The target was a PadR family transcriptional regulator from Herbiconiux, of which the sequence below may represent a single domain. The binder, an antibody Fv, was modelled against a site formed by a helix, neighbouring strands and a loop, where aromatic side chains lay among acidic and basic ones. All structures and outcomes here were computed, and none rests on a binding measurement.

Target sequence: MEPLQRVTPPTVDVLALLLESAGPAFGLDIMKRSGRPSGTVYPILERLERQGWITSEWEEHTDTQLRRRRLYTFTPEGAAAARALLAAHPRP

Starting design: VH: EVQLQQSGAELVKPGASVKLSCTASGFTGNLPHIHWVKQRPEQGLEWIGRINLNSGITKYDPKFQGKATITADTSSNAAYLQLSSLTSEDTAVYFCARGIIYLEYWGQGTLVTVSS VL: DIVLTQSPASLAVSLGQRATISCRASESLILDDLNVLHWYQQKPGQPPKLLIYRASDLASGIPTRFSGSGSRTDFTLTINPVEADDVATYYCQQLVSSSLAFGGGTKLEIK

Numbering is sequential along each chain and follows no antibody scheme. Binder residues are marked heavy or light; all others belong to the target. Each variant was made from, and compared with, the current lead, initially the starting design. Changes were carried forward only where stated.

## Light Ser28→Leu

Light Ser28, in CDR-L1, had no steady contact with the target. With Ser28→Leu present, the binder's hold was predicted to loosen. The variant could not be placed reliably, and no lost contact explained the decline.

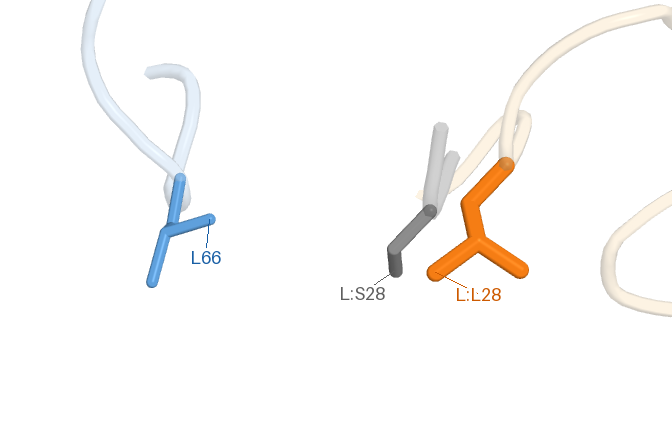
Light Ser28→Leu near Leu66, with the old side chain gray, the new one orange and target residues blue, as in all close-ups. Only one of the repeated predictions is pictured each time, with dashes for its possible hydrogen bonds; the description keeps to bonds found in a majority of the models.

## Light Val96→Leu and Ser98→Phe

Both changes lay in CDR-L3, where light Val96 rested against Arg68 and light Ser98 against Trp58. Under the pair, the modelled interface became weaker. Its geometry was uncertain; added bulk may have crowded the loop, although neither change could be blamed individually.

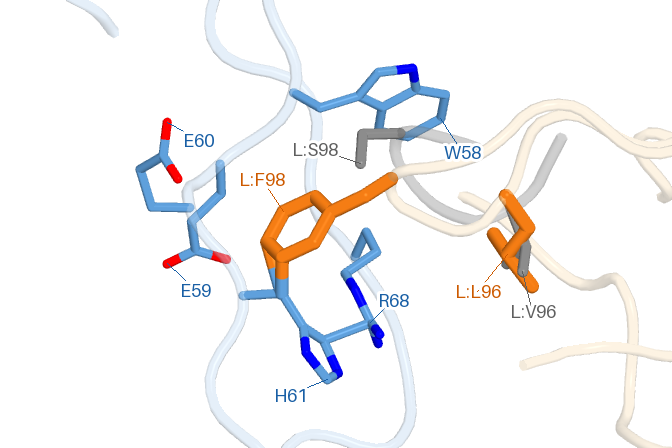
Light Val96→Leu and Ser98→Phe with Trp58, His61 and Arg68.

## Light Asp33→Tyr and Ser98→Tyr

Light Asp33, in CDR-L1, only grazed Met31, while light Ser98 lay against Trp58. The double tyrosine variant was predicted to bind worse. No dependable arrangement emerged, so there was no evidence of the ring stacking that tyrosine can form with tryptophan.

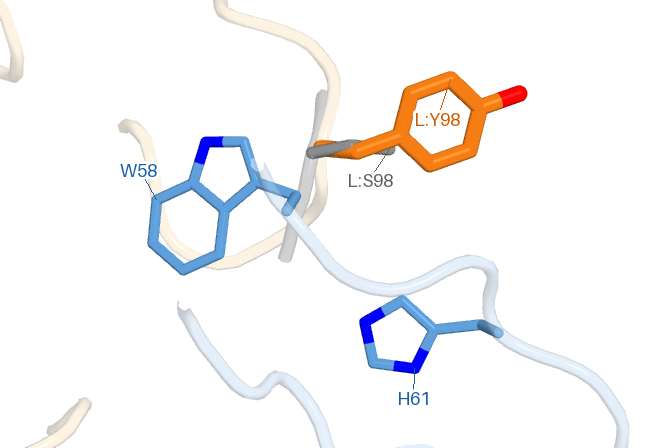
Light Ser98→Tyr beside Trp58 and His61.

## Light Val96→Leu

Light Val96, which touched Arg68, was next changed alone. Carrying Val96→Leu, the computed complex appeared less stable than the current lead. The new contacts were unresolved, but this modest enlargement was unfavourable by itself, suggesting that the position suited the shorter, branched valine.

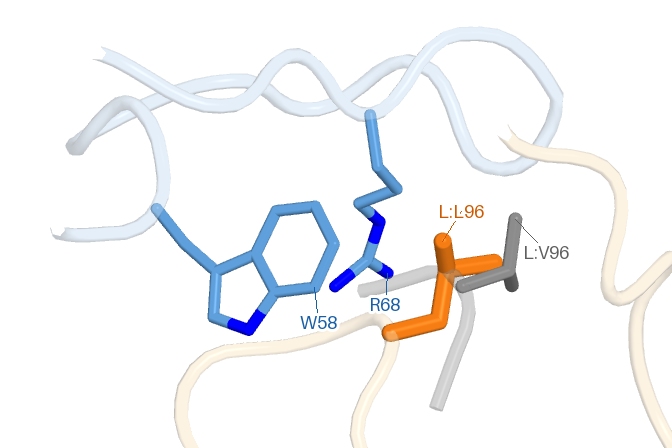
Light Val96→Leu beside Trp58 and Arg68.

## Light Glu27→Leu

This variant altered light Glu27 of CDR-L1, which formed a salt bridge with Arg68. Predicted binding was diminished. The binder's position was uncertain, but leucine cannot pair with an arginine's charge, making loss of the bridge a likely cause.

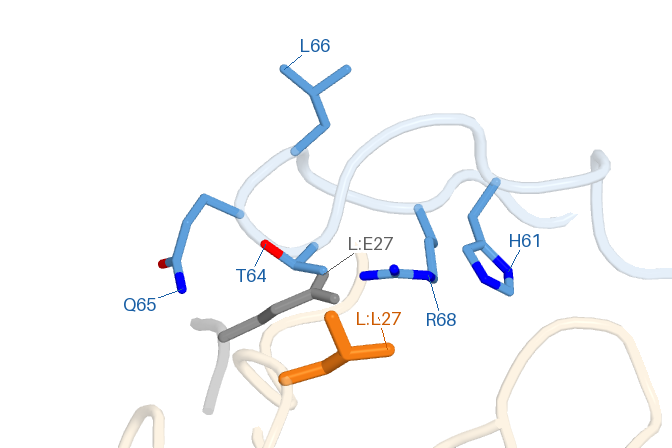
Light Glu27→Leu with His61, Leu66 and Arg68.

## Heavy Ile101→Val and light Ser98→Thr

Heavy Ile101, in CDR-H3, leaned on Arg70, and light Ser98 on Trp58. On this prediction, the two conservative changes would make binding weaker. No trustworthy structure resulted. Valine may have reached Arg70 less well, or threonine's extra methyl may have fitted poorly.

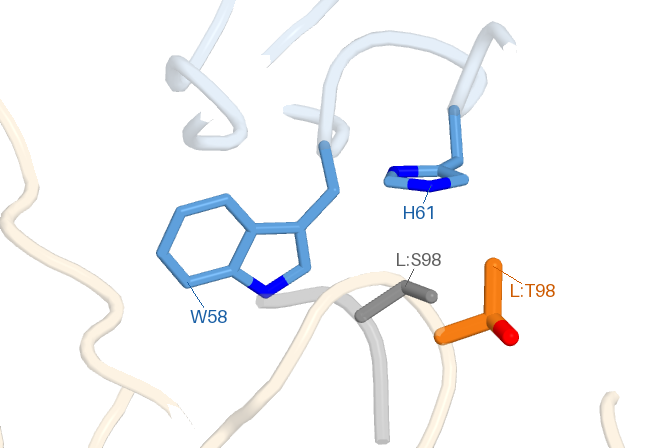
Light Ser98→Thr beside Trp58 and His61.

## Heavy Asn52→His

Heavy Asn52, in CDR-H2, hydrogen bonded to Thr55, Glu57 and the backbone of Ser56. With Asn52→His in place, the predicted hold loosened greatly, and the binding mode was left undefined. Asparagine's compact amide both donates and accepts hydrogen bonds, and a larger ring probably could not reproduce that fit along the strand.

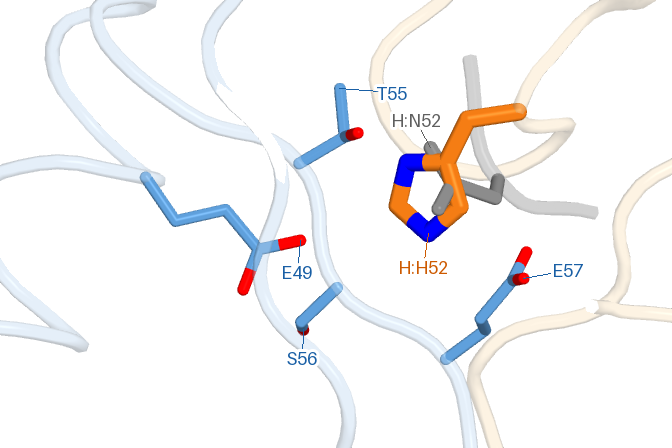
Heavy Asn52→His with Thr55, Ser56 and Glu57.

## Light Glu27→Val and Ser97→Glu

Light Glu27 paired with Arg68, which light Ser97 of CDR-L3 also touched. Under these changes, the computed interface became much weaker. No credible placement was found. As with leucine, valine removed the bridging charge, and an acid on the neighbouring loop apparently failed to compensate or did harm of its own.

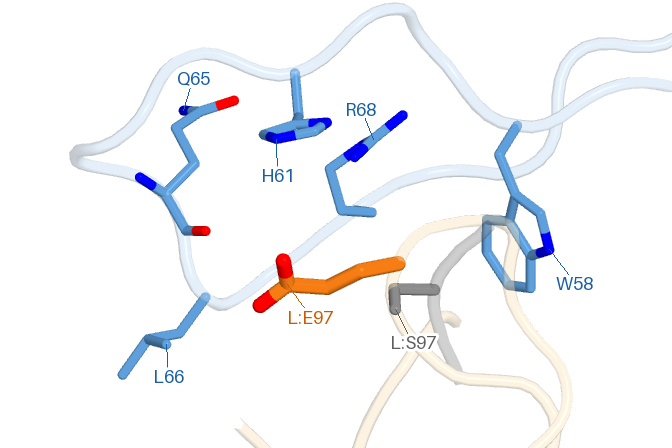
Light Ser97→Glu with Trp58, His61 and Arg68.

## Light Ser98→Lys

Light Ser98, adjoining Trp58, was now changed alone. The Ser98→Lys variant was expected to bind worse, and its contacts could not be assigned. Lysine's length, or its charge near Arg68, may have been responsible. Every replacement so far had been larger than serine, consistent with limited room.

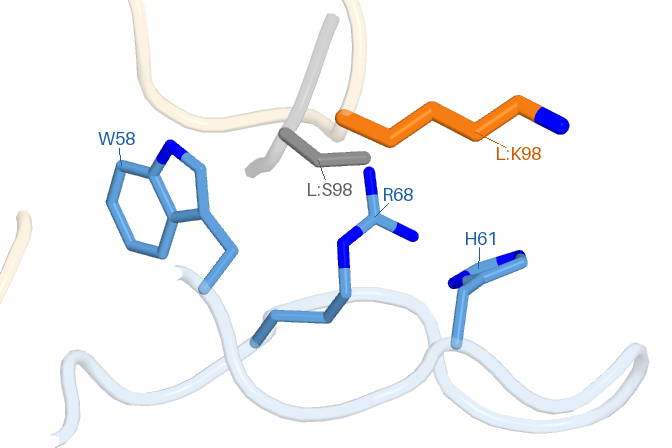
Light Ser98→Lys with Trp58, His61 and Arg68.

## Light Asp32→Thr and Leu95→Met

Light Asp32, in CDR-L1, touched Leu28 and Tyr42 and hydrogen bonded to the latter; light Leu95, in CDR-L3, lay against Trp58. Carrying both changes, the modelled complex appeared less stable than the current lead. Its arrangement was doubtful. Losing the carboxylate or loosening the fit against Trp58 could each have contributed.

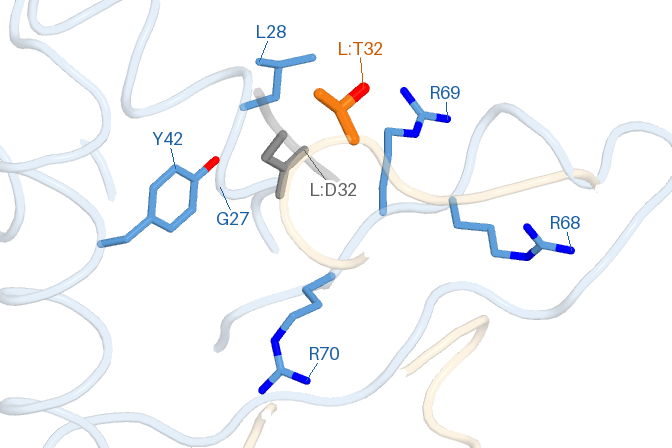
Light Asp32→Thr near Leu28, Tyr42 and Arg70, with the variant overlaid on the earlier design's pose.

## Heavy Pro32→Asn

Here the change fell on heavy Pro32 of CDR-H1, which made only marginal contact with Glu49. Predicted binding was enhanced, and the variant became the current lead.

The asparagine hydrogen bonded to the backbone of Glu49 and rested against the target's Arg50. Carbonyls at a helix end often lack partners, and an amide can supply the donor that proline lacks, which probably explained the gain. Elsewhere, heavy Ile101 reached Tyr42 and light Leu31 reached Arg68, while light Asp32 lost its hold on Leu28 and Tyr42.

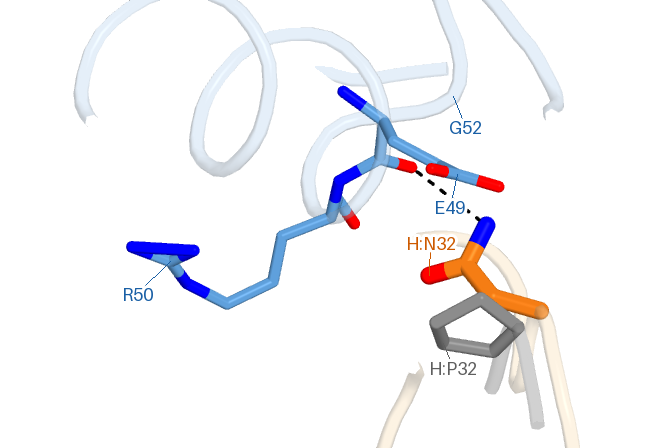
Heavy Pro32→Asn with the target's Glu49, Arg50 and Gly52.

## Light Leu31→Arg and Ser98→Arg

Light Leu31, in CDR-L1, lay along Arg68 and Arg69, and light Ser98 still met Trp58. On this prediction, the two arginines would make binding far weaker. The complex was poorly defined, but repulsion from the target's arginine-rich stretch was a plausible cause.

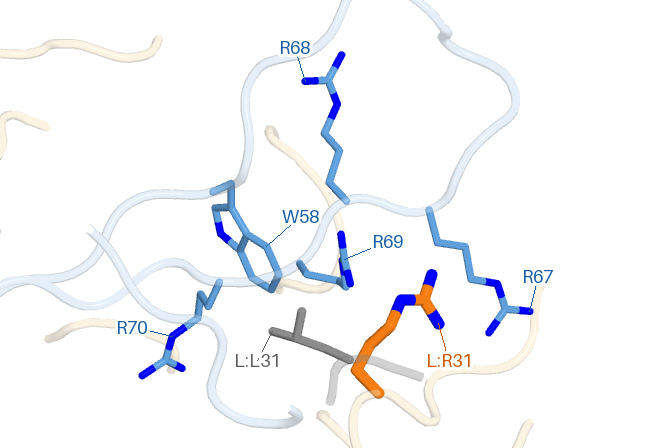
Light Leu31→Arg with Trp58, Arg68, Arg69 and Arg70.

## Heavy Ile57→Gly and Ile101→Arg

Heavy Ile57, in CDR-H2, covered Glu57, while heavy Ile101 contacted Tyr42, Trp58 and Arg70. With both changes present, the hold was predicted to loosen sharply. No reliable model emerged. Glycine removed a packing surface and arginine introduced a like charge near Arg70; either might have been costly.

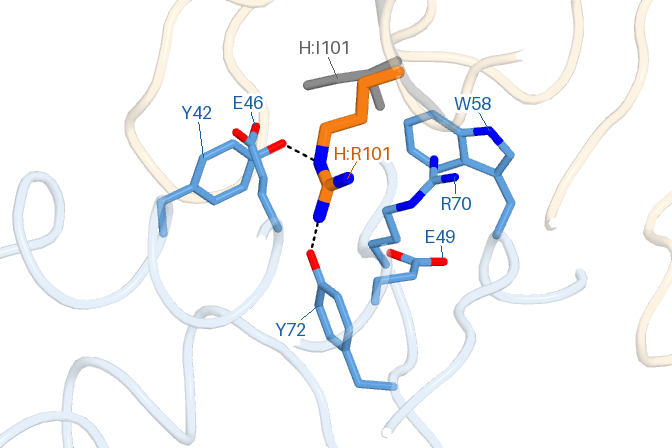
Heavy Ile101→Arg among Tyr42, Glu46, Trp58 and Arg70.

## Heavy Ile100→Thr and light Asp32→Glu

Heavy Ile100, in CDR-H3, rested on Glu49. Light Asp32 by now only brushed its neighbours, including Tyr42 and Arg68 to Arg70. Under the two changes, the modelled interface became stronger, and this variant became the current lead.

The threonine kept the Glu49 contact. The glutamate hydrogen bonded to the backbone of Gly27, lay against Gly27 and Arg69, and formed a main-chain hydrogen bond with Arg68. Heavy Asn32 gained a bond to the Ile54 backbone, while heavy Thr28 lost one to Glu2. Glutamate's longer reach and threonine's polarity beside an acid may both have helped, but neither was tested alone.

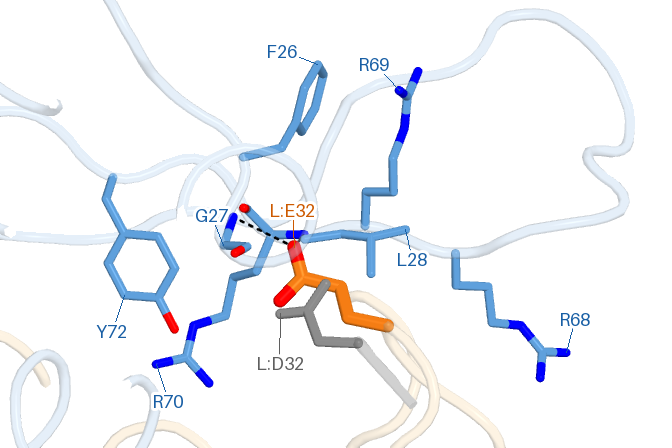
Light Asp32→Glu with Gly27, Arg68 and Arg69.

## Light Glu32→Leu and Ser97→Asn

Light Glu32 engaged Gly27, Arg68 and Arg69, and the backbone of light Ser97 hydrogen bonded to Trp58. The doubly changed variant was predicted to bind far worse, and it could not be positioned with confidence. Leucine could not preserve the side-chain bond to Gly27, although asparagine may also have disturbed CDR-L3.

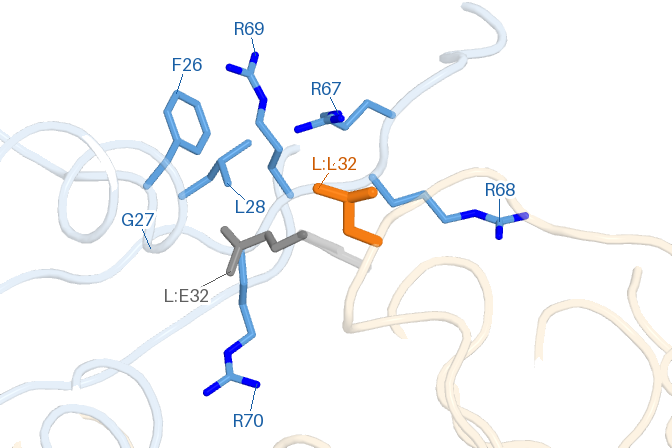
Light Glu32→Leu near Gly27, Arg68 and Arg69, with the variant superposed on the earlier design's pose.

## Heavy Ile101→Phe and light Val36→Arg

Heavy Ile101 leaned on Arg70, whereas light Val36, in CDR-L1, had no consistent partner. Carrying both changes, the computed complex appeared more stable than the current lead, which it replaced.

The phenylalanine spanned Glu46 and Arg70, and the arginine formed a salt bridge with Glu46. A broader nonpolar face and a complementary charge were both plausible contributors, though their shares were unknown. Heavy His33 gained a hydrogen bond to Glu49, and heavy Asn52 settled against Glu57 but lost its bond to the Ser56 backbone. Heavy Arg50 gave up its salt bridge with Glu57 and its packing against Trp58, and heavy Lys59 came close to the like-charged Arg68.

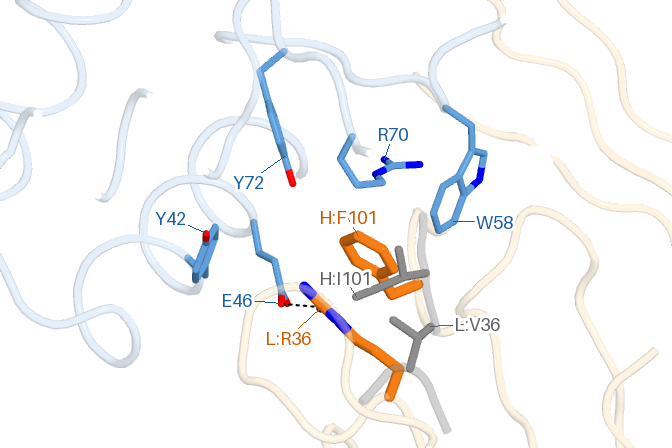
Heavy Ile101→Phe and light Val36→Arg with Tyr42, Glu46 and Arg70.

## Heavy Arg50→Phe and light Glu32→Met

Here heavy Arg50, in CDR-H2, scarcely reached Trp58, while light Glu32 lay against Tyr42, Arg70 and Tyr72 and hydrogen bonded to Tyr72. Predicted binding was greatly diminished by the two changes.

The binder adopted a different pose, with the phenylalanine on Ala22 and the methionine on Phe26, Leu28 and Arg69. These new contacts evidently did not make up for those abandoned. Every variant lacking an acid at light position 32 had fared worse, suggesting that the carboxylate mattered, although each carried a second change.

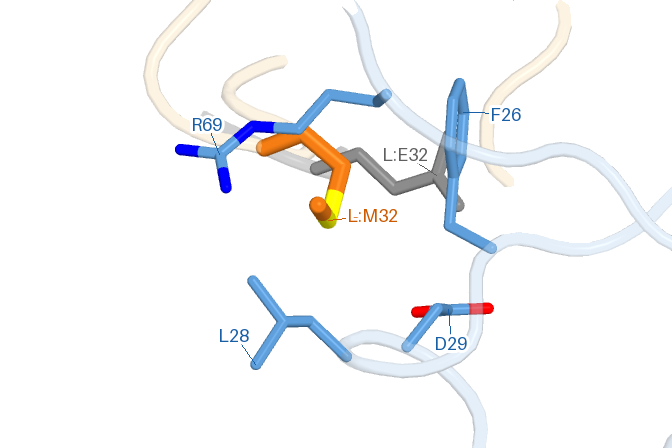
Light Glu32→Met near Phe26, Leu28 and Arg69, with the old binder overlaid on the new pose.

## Heavy Ile57→Val and Tyr102→Trp

Heavy Ile57 covered Glu57, and heavy Tyr102, in CDR-H3, just reached Glu46. On this prediction, the two changes would leave binding about the same, so the current lead was retained.

The valine kept the Glu57 contact and the tryptophan settled against Glu46. Heavy Lys59 no longer approached Arg68, but light Leu34 lost Tyr42 and light Arg54 lost Pro43. These gains and losses may have cancelled.

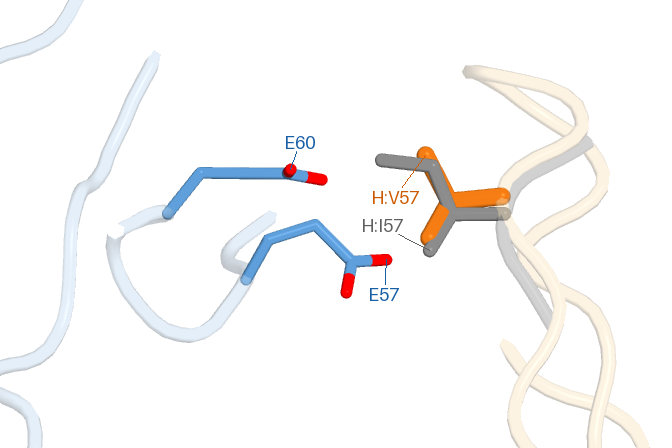
Heavy Ile57→Val beside Glu57 and Glu60.

## The resulting design

The best design combined heavy Pro32→Asn, Ile100→Thr and Ile101→Phe with light Asp32→Glu and Val36→Arg. It was predicted to bind far better than the starting design, with a confidently modelled interface.

Final design: VH: EVQLQQSGAELVKPGASVKLSCTASGFTGNLNHIHWVKQRPEQGLEWIGRINLNSGITKYDPKFQGKATITADTSSNAAYLQLSSLTSEDTAVYFCARGTFYLEYWGQGTLVTVSS VL: DIVLTQSPASLAVSLGQRATISCRASESLILEDLNRLHWYQQKPGQPPKLLIYRASDLASGIPTRFSGSGSRTDFTLTINPVEADDVATYYCQQLVSSSLAFGGGTKLEIK

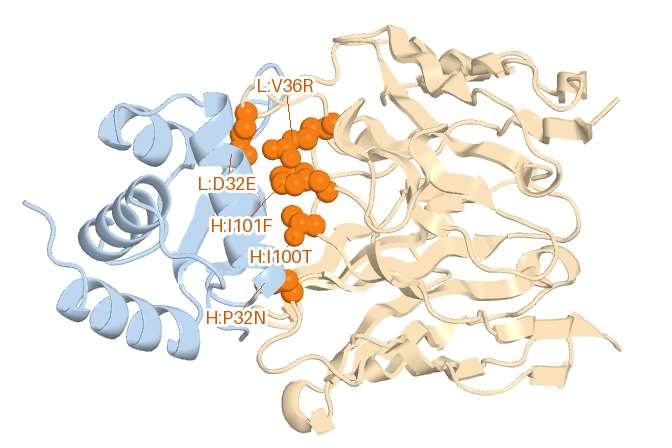
The whole final complex, with the target pale blue, the binder pale orange and side chains that differ from the start as orange spheres.

## What the target asks of a binder

Along the target's helix end and adjoining strand, the predictions favoured compact polar side chains: asparagine at heavy 32 for Glu49 and Thr55, and at heavy 52 for Thr55 and Glu57. Heavy His33 and Thr100 also hydrogen bonded to Glu49 in the final model.

The favoured charges matched their local partners. Light Arg36 and Arg54 paired with Glu46, and light Glu27 with the basic loop, finally at Arg67. Light position 32 appeared to need an acid, with glutamate reaching Tyr72. Nonpolar packing came from heavy Phe101 against Glu46 and Arg70, light Leu31 and Leu95 against Trp58, and light Leu34 against Tyr42 and Pro43.

The predictions disfavoured enlarging light Ser28, Val96 or Ser98, putting histidine at heavy 52, removing either light-chain glutamate, and adding positive charge beside the target's arginine cluster. The evidence was firmest for heavy 32 and 52 and light 27, 28, 96 and 98, each changed alone; the other preferences were inferred from paired changes or modelled contacts.